# Mutations in a minibinder against 4-(cytidine 5'-diphospho)-2-C-methyl-D-erythritol kinase

The target was 4-(cytidine 5'-diphospho)-2-C-methyl-D-erythritol kinase from Bacteroidales.

Target sequence: MIRFPNAKINLGLRIVSRRPDGYHNIETVFYPIQLQDALEVVSTTEGDTRLTLSGIVIDGDSRDNLVMKAWRRLSERFSLPPVSIHLHKAIPFGAGLGGGSADAASLRARVRDYFPLPLSDEELDREAASLGADCPFFLHNKPLLARGIGDEFEPVSLSLKGYRLGVVKASGGLPPAGGPGMPAAPRGCG

Starting binder sequence: MRLELDLRIGGERRRVSVELEVVREDPLELELFVSAEVDSDDAEEAAREMARKLSEALRELGYEGDFDFVVVYKEGEPIELHAAISARRRRRR

Predicted starting complex, target first:
């Protein structure tokens, strides 16, 4: 069965307090958006678990995909049989969109439900932060006020229906006169 | 922290306030927010100009990296740019 892990955005920034470690507790709204990857996890009769990537993929870190980290933790803990995982990337890296965390959270929830595994939602949440900082949000995946380090949530009533959303890369800084060129990242236009 | 930016949108000068904070030092993460009132015909120009000025300001503060911003806009409301950025501090030596 195919799932569509979605991105999120951060709306609004409010500083609440200074932490003992020198950082600030902040408040921001995390808001899910309809920019989605595609994730499929199915049983296989063949050998080992495999990850097949397509779409926007940077080969530099293919072995460290959070989806495989999430799978290995569950498969080792529960001695799971191999699966075939296909991940089509459409969520760009950057801008706080959290695509890798969304994929990992979706994989964990899919695997919990598919086998099934005796894991409560609270147990999934407790382990999610160690996979990726944004993973706890994606287990809720609704508009939330986030506090602390982004892991303390309170539901909010907010809708961006009718809004245009986009990602803008600031490659239009001073033209390089022998300086580093900017790669042609996605020109964010909603 | 608050910064002030002088923007040029549709031939008009605008001054806007940016909210910026360091959320974490290792890895270095920043969050920011800025908004501006614009005509709907200028929304794309405004987003690009705001992103450009934000990137210049971040570099002047000593941050490096590729800066991507999320744009949120609806006609009749201010255009907003938001970011949660992984960045590096510039080295001088």
């Amino acid at each position: 069965m195919i799932r569509f892990p979605n991105a999120k955005i951060n709306l609004g920034l409010r500083i609440v307090s200074r932490r003992p470690d020198g950082y600030h507790n902040i408040e921001t709204v995390f808001y899910p958006i309809q920019l989605q990857d595609a994730l499929e996890v199915v049983s296989t009769t063949e050998g080992d678990t495999r990850l097949t990537l397509s779409g926007i993929v940077i080969d530099g870190d293919s072995r460290d995909n959070l989806v495989m980290k999430a799978w290995r933790r569950l498969s080792e803990r529960f001695s799971l049989p191999p699966v075939s995982i296909h991940l089509h990337k459409a969520i760009p890296f950057g801008a706080g969109l959290g695509g890798g965390s969304a994929d990992a959270a979706s994989l964990r929830a899919r695997v919990r439900d598919y086998f099934p595994l005796p894991l409560s939602d609270e147990e999934l949440d407790r382990e999610a932060a160690s996979l990726g900082a944004d993973c706890p949000f994606f287990l809720h995946n609704k508009p939330l006020l986030a506090r602390g380090i982004g892991d303390e949530f309170e539901p909010v009533s907010l809708s961006l229906k009718g809004y245009r959303l986009g990602v803008v890369k600031a490659s239009g800084g001073l033209p390089p006169a022998g300086g580093p060129g900017m790669p042609a990242a996605p020109r964010g236009c909603g | 922290m608050r910064l002030e930016l002088d923007l040029r949108i549709g031939g008009e000068r605008r001054r806007v306030s940016v909210e910026l904070e360091v959320v974490r030092e290792d890895p270095l993460e920043l969050e920011l927010f800025v908004s501006a009132e614009v005509d709907s015909d200028d929304a794309e120009e405004a987003a690009r100009e705001m992103a450009r000025k934000l990137s210049e300001a971040l570099r002047e503060l000593g941050y490096e990296g590729d800066f991507d911003f999320v744009v949120v806009y609806k006609e009749g409301e201010p255009i907003e740019l938001h970011a949660a950025i992984s960045a590096r501090r510039r080295r001088r030596r």

All structures and binding outcomes described here were computed, and none was measured experimentally.

## E25P and V71E

The E25P/V71E mutant greatly underperformed the starting design in silico and had no reliable pose. Binder V71, in strand 4, had formed backbone hydrogen bonds with target G166 and packed against target V168, while E25, in strand 2, had no persistent contact. A charge beside a nonpolar partner or a strand-disrupting proline could each have been responsible.

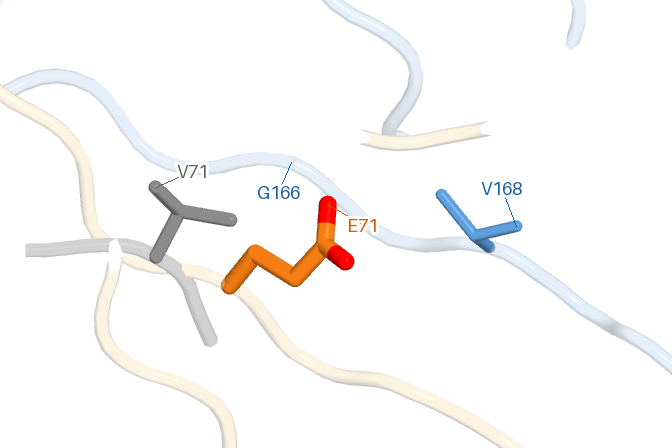
V71E near target G166 and V168, with the old side chain in gray, the new one in orange and target residues in blue. In every panel, a dashed line is a polar contact in that particular model; the description keeps to bonds found in a majority of the models.

## E21D, E44Q and V70W

Predicted affinity fell with E21D, E44Q and V70W. In binder strand 2, the shorter D21 retained target I15 but lost L13, while position 44 in helix 1 stayed out of contact. W70 added target N10 and L165 to valine's partner, I9. However, the pose shifted and binder A51 and V71 lost their packing on target V168, so tryptophan may have been too bulky.

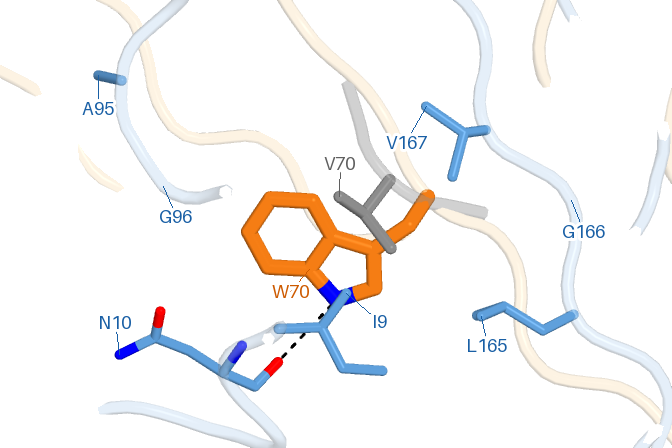
V70W with target I9, N10, A95 and L165.

## E25D and K74A

Combining E25D with K74A lowered predicted affinity. Binder position 25 remained out of contact, and shortening loop residue 74 preserved packing on target Y163 but not G162. The strand pairing slipped: binder F67 bonded to target G172 instead of A170, and binder D68 lost its salt bridge to target K169. The lysine may have helped hold the register.

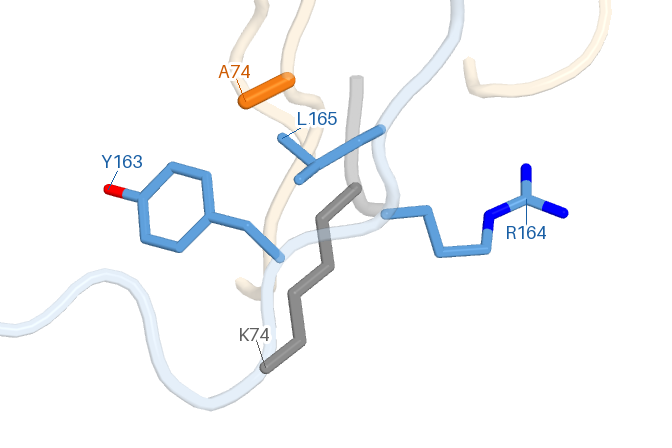
K74A near target Y163, R164 and L165, with the old binder laid onto the new pose.

## D66S and V72Q

The modelled interface deteriorated sharply with D66S and V72Q, leaving no dependable pose. Both sites lay in binder strand 4, where D66 had no lasting contact but V72 had packed against target Y163 and L165. A polar amide probably suited that hydrophobic patch poorly, although the mutations were not separated.

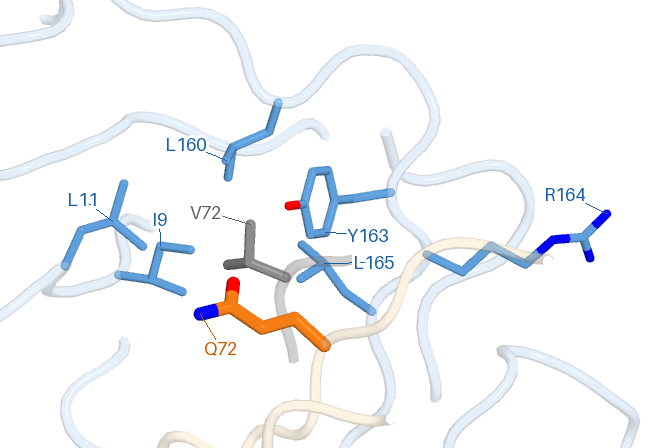
V72Q with target I9, L160, Y163 and L165.

## M1F

M1F alone made predicted affinity much lower, and the binder could not be placed with confidence. The original methionine, at the start of binder strand 1, had no regular contact with the target, so the contacts did not explain this result.

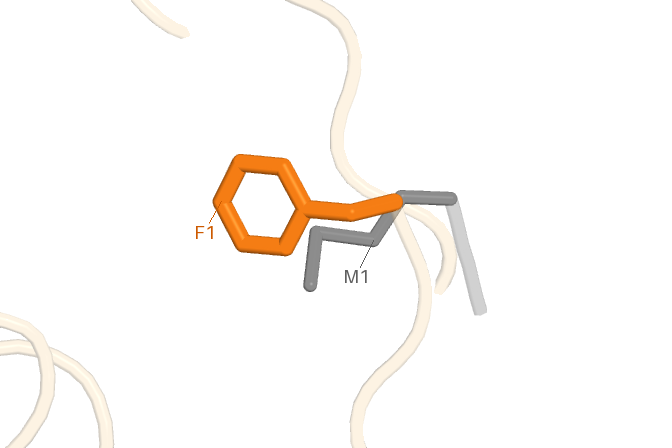
M1F laid onto the earlier design's pose, with no target residue close enough to be drawn.

## V72L

The V72L mutant outperformed the starting design in silico and became the best design so far. Leucine retained target Y163 and L165 and also reached I9 and L160. Binder V70 gained target L165 and binder F33 gained target L13, although binder E31 lost its hydrogen bond to target N10. The longer nonpolar side chain apparently filled the hydrophobic patch more completely.

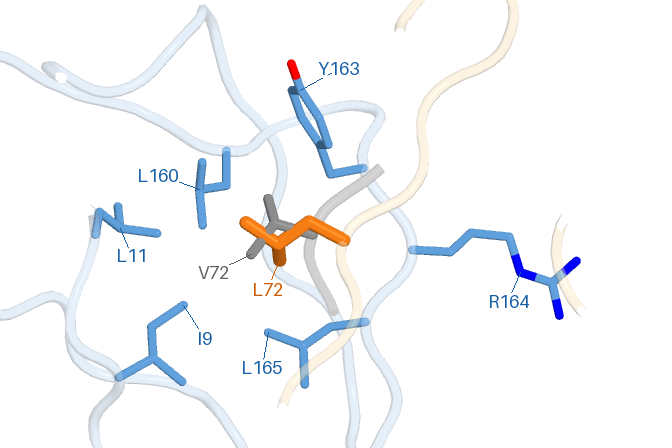
V72L with target I9, L160, Y163 and L165.

## S55Y, D68S and F69A

Adding S55Y, D68S and F69A to the V72L design caused a steep fall in predicted affinity, and no credible pose emerged. Binder S55, in helix 1, had only grazed target A170. In strand 4, D68 had formed the salt bridge to target K169, and F69 had paired with the backbone of target V168. Crowding at 55, the lost charge or the lost aromatic ring could each have contributed.

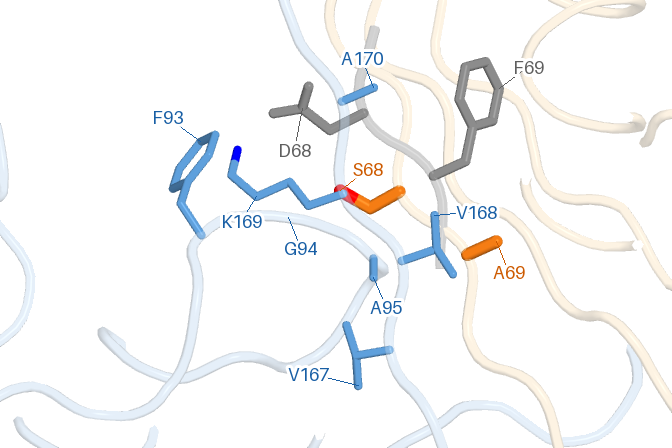
D68S and F69A near target A95, V168, K169 and A170.

## F69H

F69H was expected to hurt binding severely. Histidine kept the backbone hydrogen bonds to target V168 and even packed against it, but the pose shifted and binder F67 lost its pairing with target A170. The smaller, more polar ring may have supported this stretch of strand less well than phenylalanine.

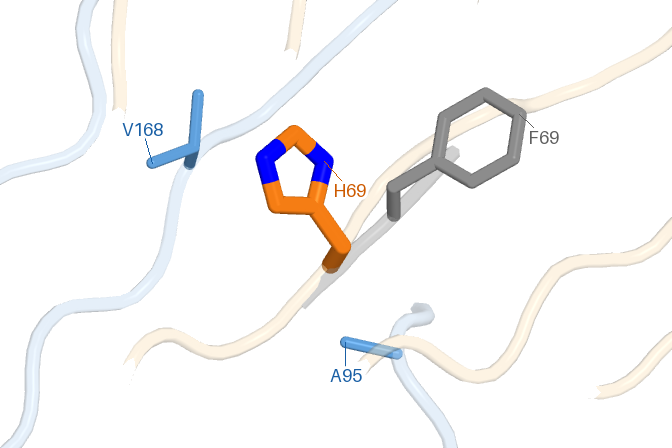
F69H beside target A95 and V168.

## K74M and E77L

The K74M/E77L mutant fell far below the best design so far in silico. Binder residue 74 went from packing on target G162 and Y163 to packing on L160, Y163 and L165, and loop residue 77 lost its marginal contact with Y163. The binder adopted a different pose, possibly because methionine competed for the patch that binder L72 had occupied.

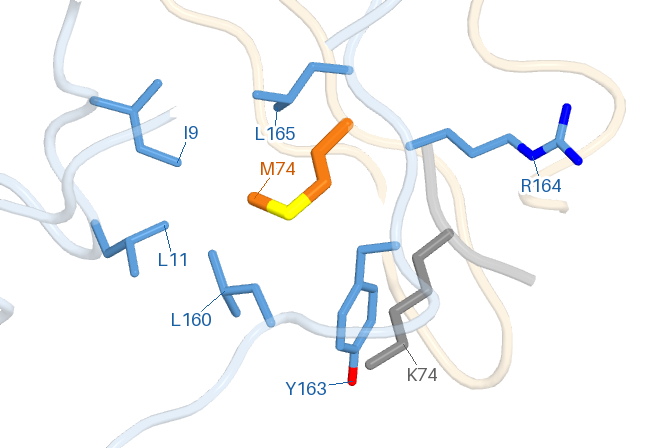
K74M near target L160, Y163 and L165, with the old binder laid onto the new pose.

## E21M, R24E and H82R

Predicted affinity was far lower with E21M, R24E and H82R. Binder M21 kept glutamate's contacts with target L13 and I15, and position 24 still only brushed target Y23. In strand 5, H82 had packed against target L11, whereas arginine hardly reached L11 or G12, and the pose shifted. A flexible, charged side chain may have covered this surface less well than a ring.

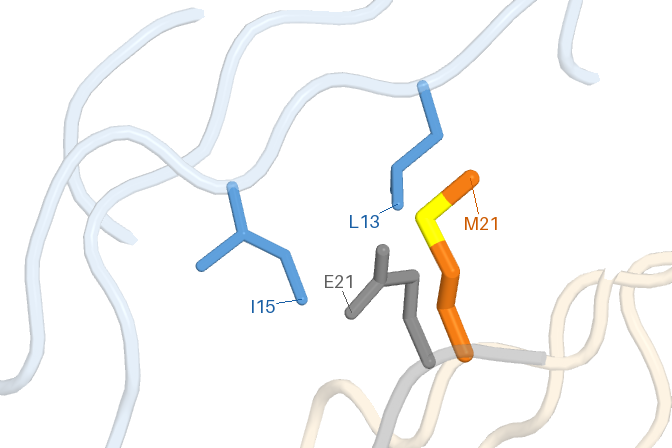
E21M beside target L13 and I15.

## A47E, D68N and E80L

With A47E, D68N and E80L, the modelled interface deteriorated markedly. Binder N68 hydrogen-bonded to the backbone of target F93 but gave up the K169 salt bridge. In helix 1, E47 pressed a charged side chain against target V168, which binder V71 no longer packed on in the shifted pose. L80 lost glutamate's faint contact with target Y163. Either of the first two mutations offered a plausible cause.

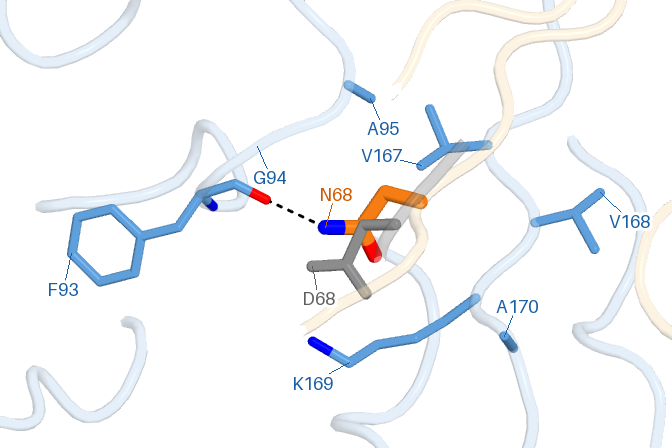
D68N with target F93, A95 and K169.

## V34A and R48Y

Predicted affinity rose with V34A and R48Y, and both were carried forward with V72L. Binder position 34, in strand 3, contacted the target in neither form. In helix 1, R48 had scarcely met target V168, whereas tyrosine packed against V168, A170, L174 and P175. The pose shifted, giving binder S55 a hydrogen bond to the target G173 backbone but costing binder A84 its pairing with target G96. An aromatic ring on this nonpolar surface was the likelier source of the gain, though it was not tested alone.

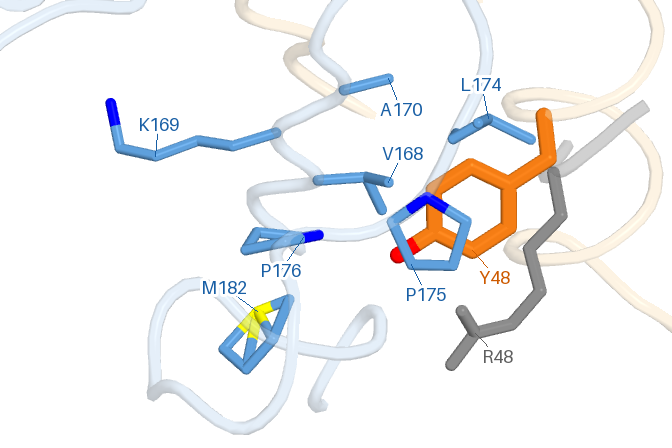
R48Y with target V168, A170, L174 and P175.

## E44D and F69I

The E44D/F69I mutant strongly underperformed the best design so far in silico. Binder D44 formed new salt bridges with target R164 and R187, while I69 kept its backbone pairing with target V168 but lost phenylalanine's packing there. The pose shifted, and binder E21 lost target R14 and I15. The added charge pairing evidently did not offset the changes in packing.

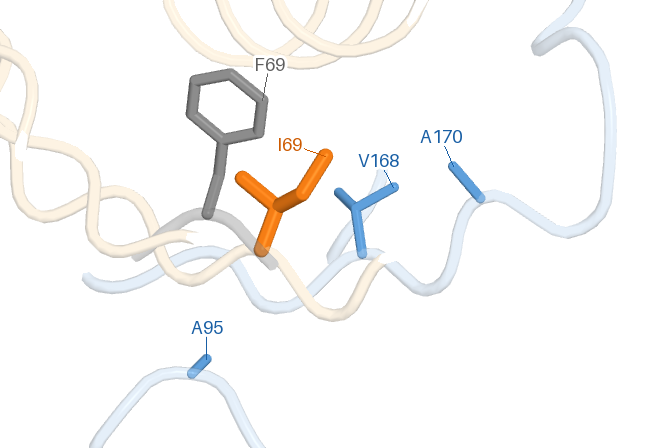
F69I near target A95, V168 and A170.

## A43F

A43F lowered predicted affinity. Alanine at this helix 1 position had no stable contact, whereas phenylalanine packed against target R164. Elsewhere, binder E21, V23 and F33 lost contacts with target R14, L13 and G12, respectively. The added bulk may have eased the binder away from that part of the site.

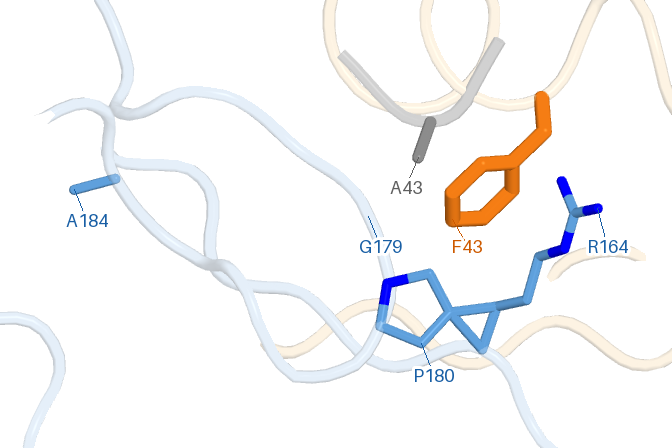
A43F near target R164, G179, P180 and A184.

## E19S, V70I and H82Y

The modelled interface improved with E19S, V70I and H82Y, making this mutant the best design so far. Binder position 19, in strand 2, stayed out of contact. I70 retained target I9 and L165 and added A95. Y82 packed on target L11 and G12, replacing histidine's hydrogen bond to the G12 backbone, and binder E80 gained a hydrogen bond to target Y163. Modestly larger side chains probably fitted these surfaces better, but no single mutation could be credited.

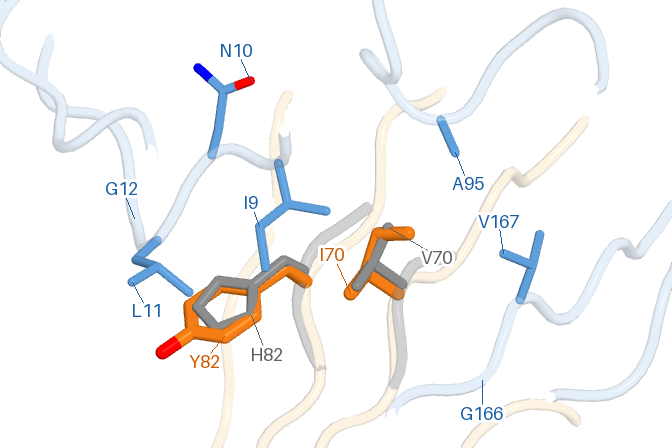
V70I and H82Y with target I9, L11, G12 and A95.

## F69L

Predicted affinity fell sharply with F69L alone. Like phenylalanine, leucine paired with and packed against target V168, yet binder A47 lost V168 and binder E21 lost target L13 and R14. Local contacts did not explain the size of the effect. Together with F69H, it suggested that the phenyl ring helped position the surrounding binder structure.

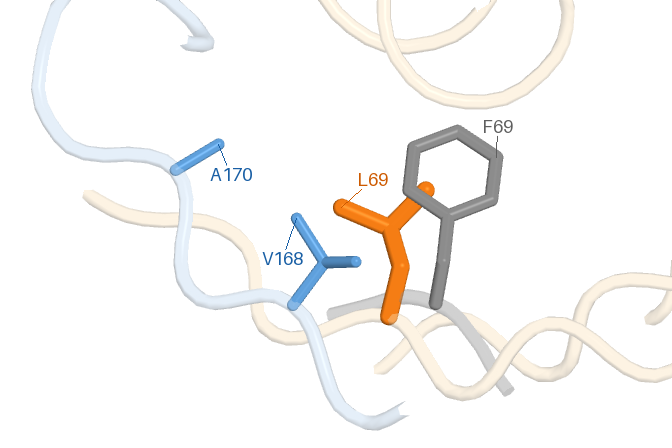
F69L beside target V168 and A170.

## R24G, D66S and Y82K

Together, R24G, D66S and Y82K were expected to hurt binding substantially. Binder S66 lost aspartate's hydrogen bond to target S171, and K82 only skimmed target L11 where tyrosine had covered L11 and G12. Position 24 made no sustained contact before or after, though glycine may have loosened strand 2. In the shifted pose, binder E21 lost target L13, R14 and I15.

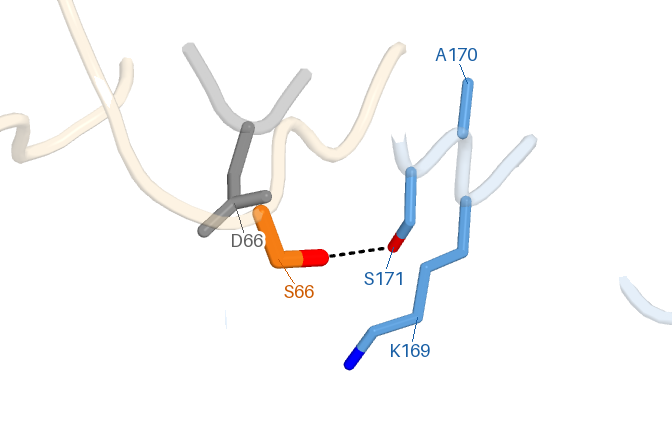
D66S near target K169, A170 and S171.

## F69L, I70L and A84K

The F69L/I70L/A84K mutant had much lower predicted affinity than the best design so far. Binder L69 extended its contacts to target K169, L70 exchanged target I9 for V167, and K84 reached target A95 where alanine had made no contact. Meanwhile, binder Y48, S55 and G65 lost interactions with target A170, G173 and G172, respectively. F69L had been damaging on its own, so the effects of the other mutations remained unclear.

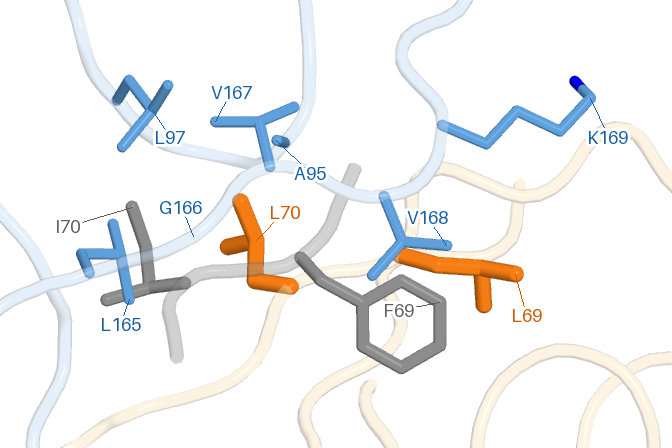
I70L and F69L with target A95, L165, V167, V168 and K169.

## Final design

The best design overall carried E19S, V34A, R48Y, V70I, V72L and H82Y. It far outperformed the starting design in silico, and its interface was predicted with confidence.

Final binder sequence: MRLELDLRIGGERRRVSVSLEVVREDPLELELFASAEVDSDDAEEAAYEMARKLSEALRELGYEGDFDFIVLYKEGEPIELYAAISARRRRRR

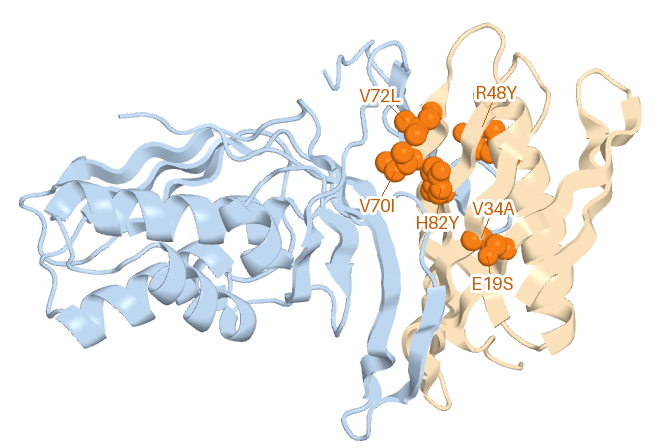
The whole final complex, with the target in pale blue, the binder in pale orange and side chains that differ from the start as orange spheres.

## What the predictions favored

The predictions favored a binder strand paired along the edge of a target strand. Binder G65, F67, F69, V71 and Y73 formed backbone hydrogen bonds with target G172, A170, V168, G166 and R164, respectively.

Around this pairing, they favored well-fitted nonpolar side chains. Binder I70 and L72 together covered target I9, A95, L160, Y163 and L165, while binder Y48 lay across target V168, A170 and P175. Phenylalanine was preferred at binder position 69, where every mutant with a replacement did much worse. Binder E21, V23, F33 and Y82 covered the target's N10 to I15 segment. Polar support came from binder D68 with target K169, D66 with S171, S55 with G173 and E80 with Y163, and binder K74 rested against target G162 and Y163.

The predictions disfavored phenylalanine at binder positions 1 and 43. With less certainty, because the mutations came in groups, they also disfavored polar or charged residues at 47, 71 and 72, tryptophan at 70, lysine or arginine at 82, and replacement of D66, D68 or K74. New contacts often failed to help when the strand pairing or the packing on target G12 to I15 was disturbed.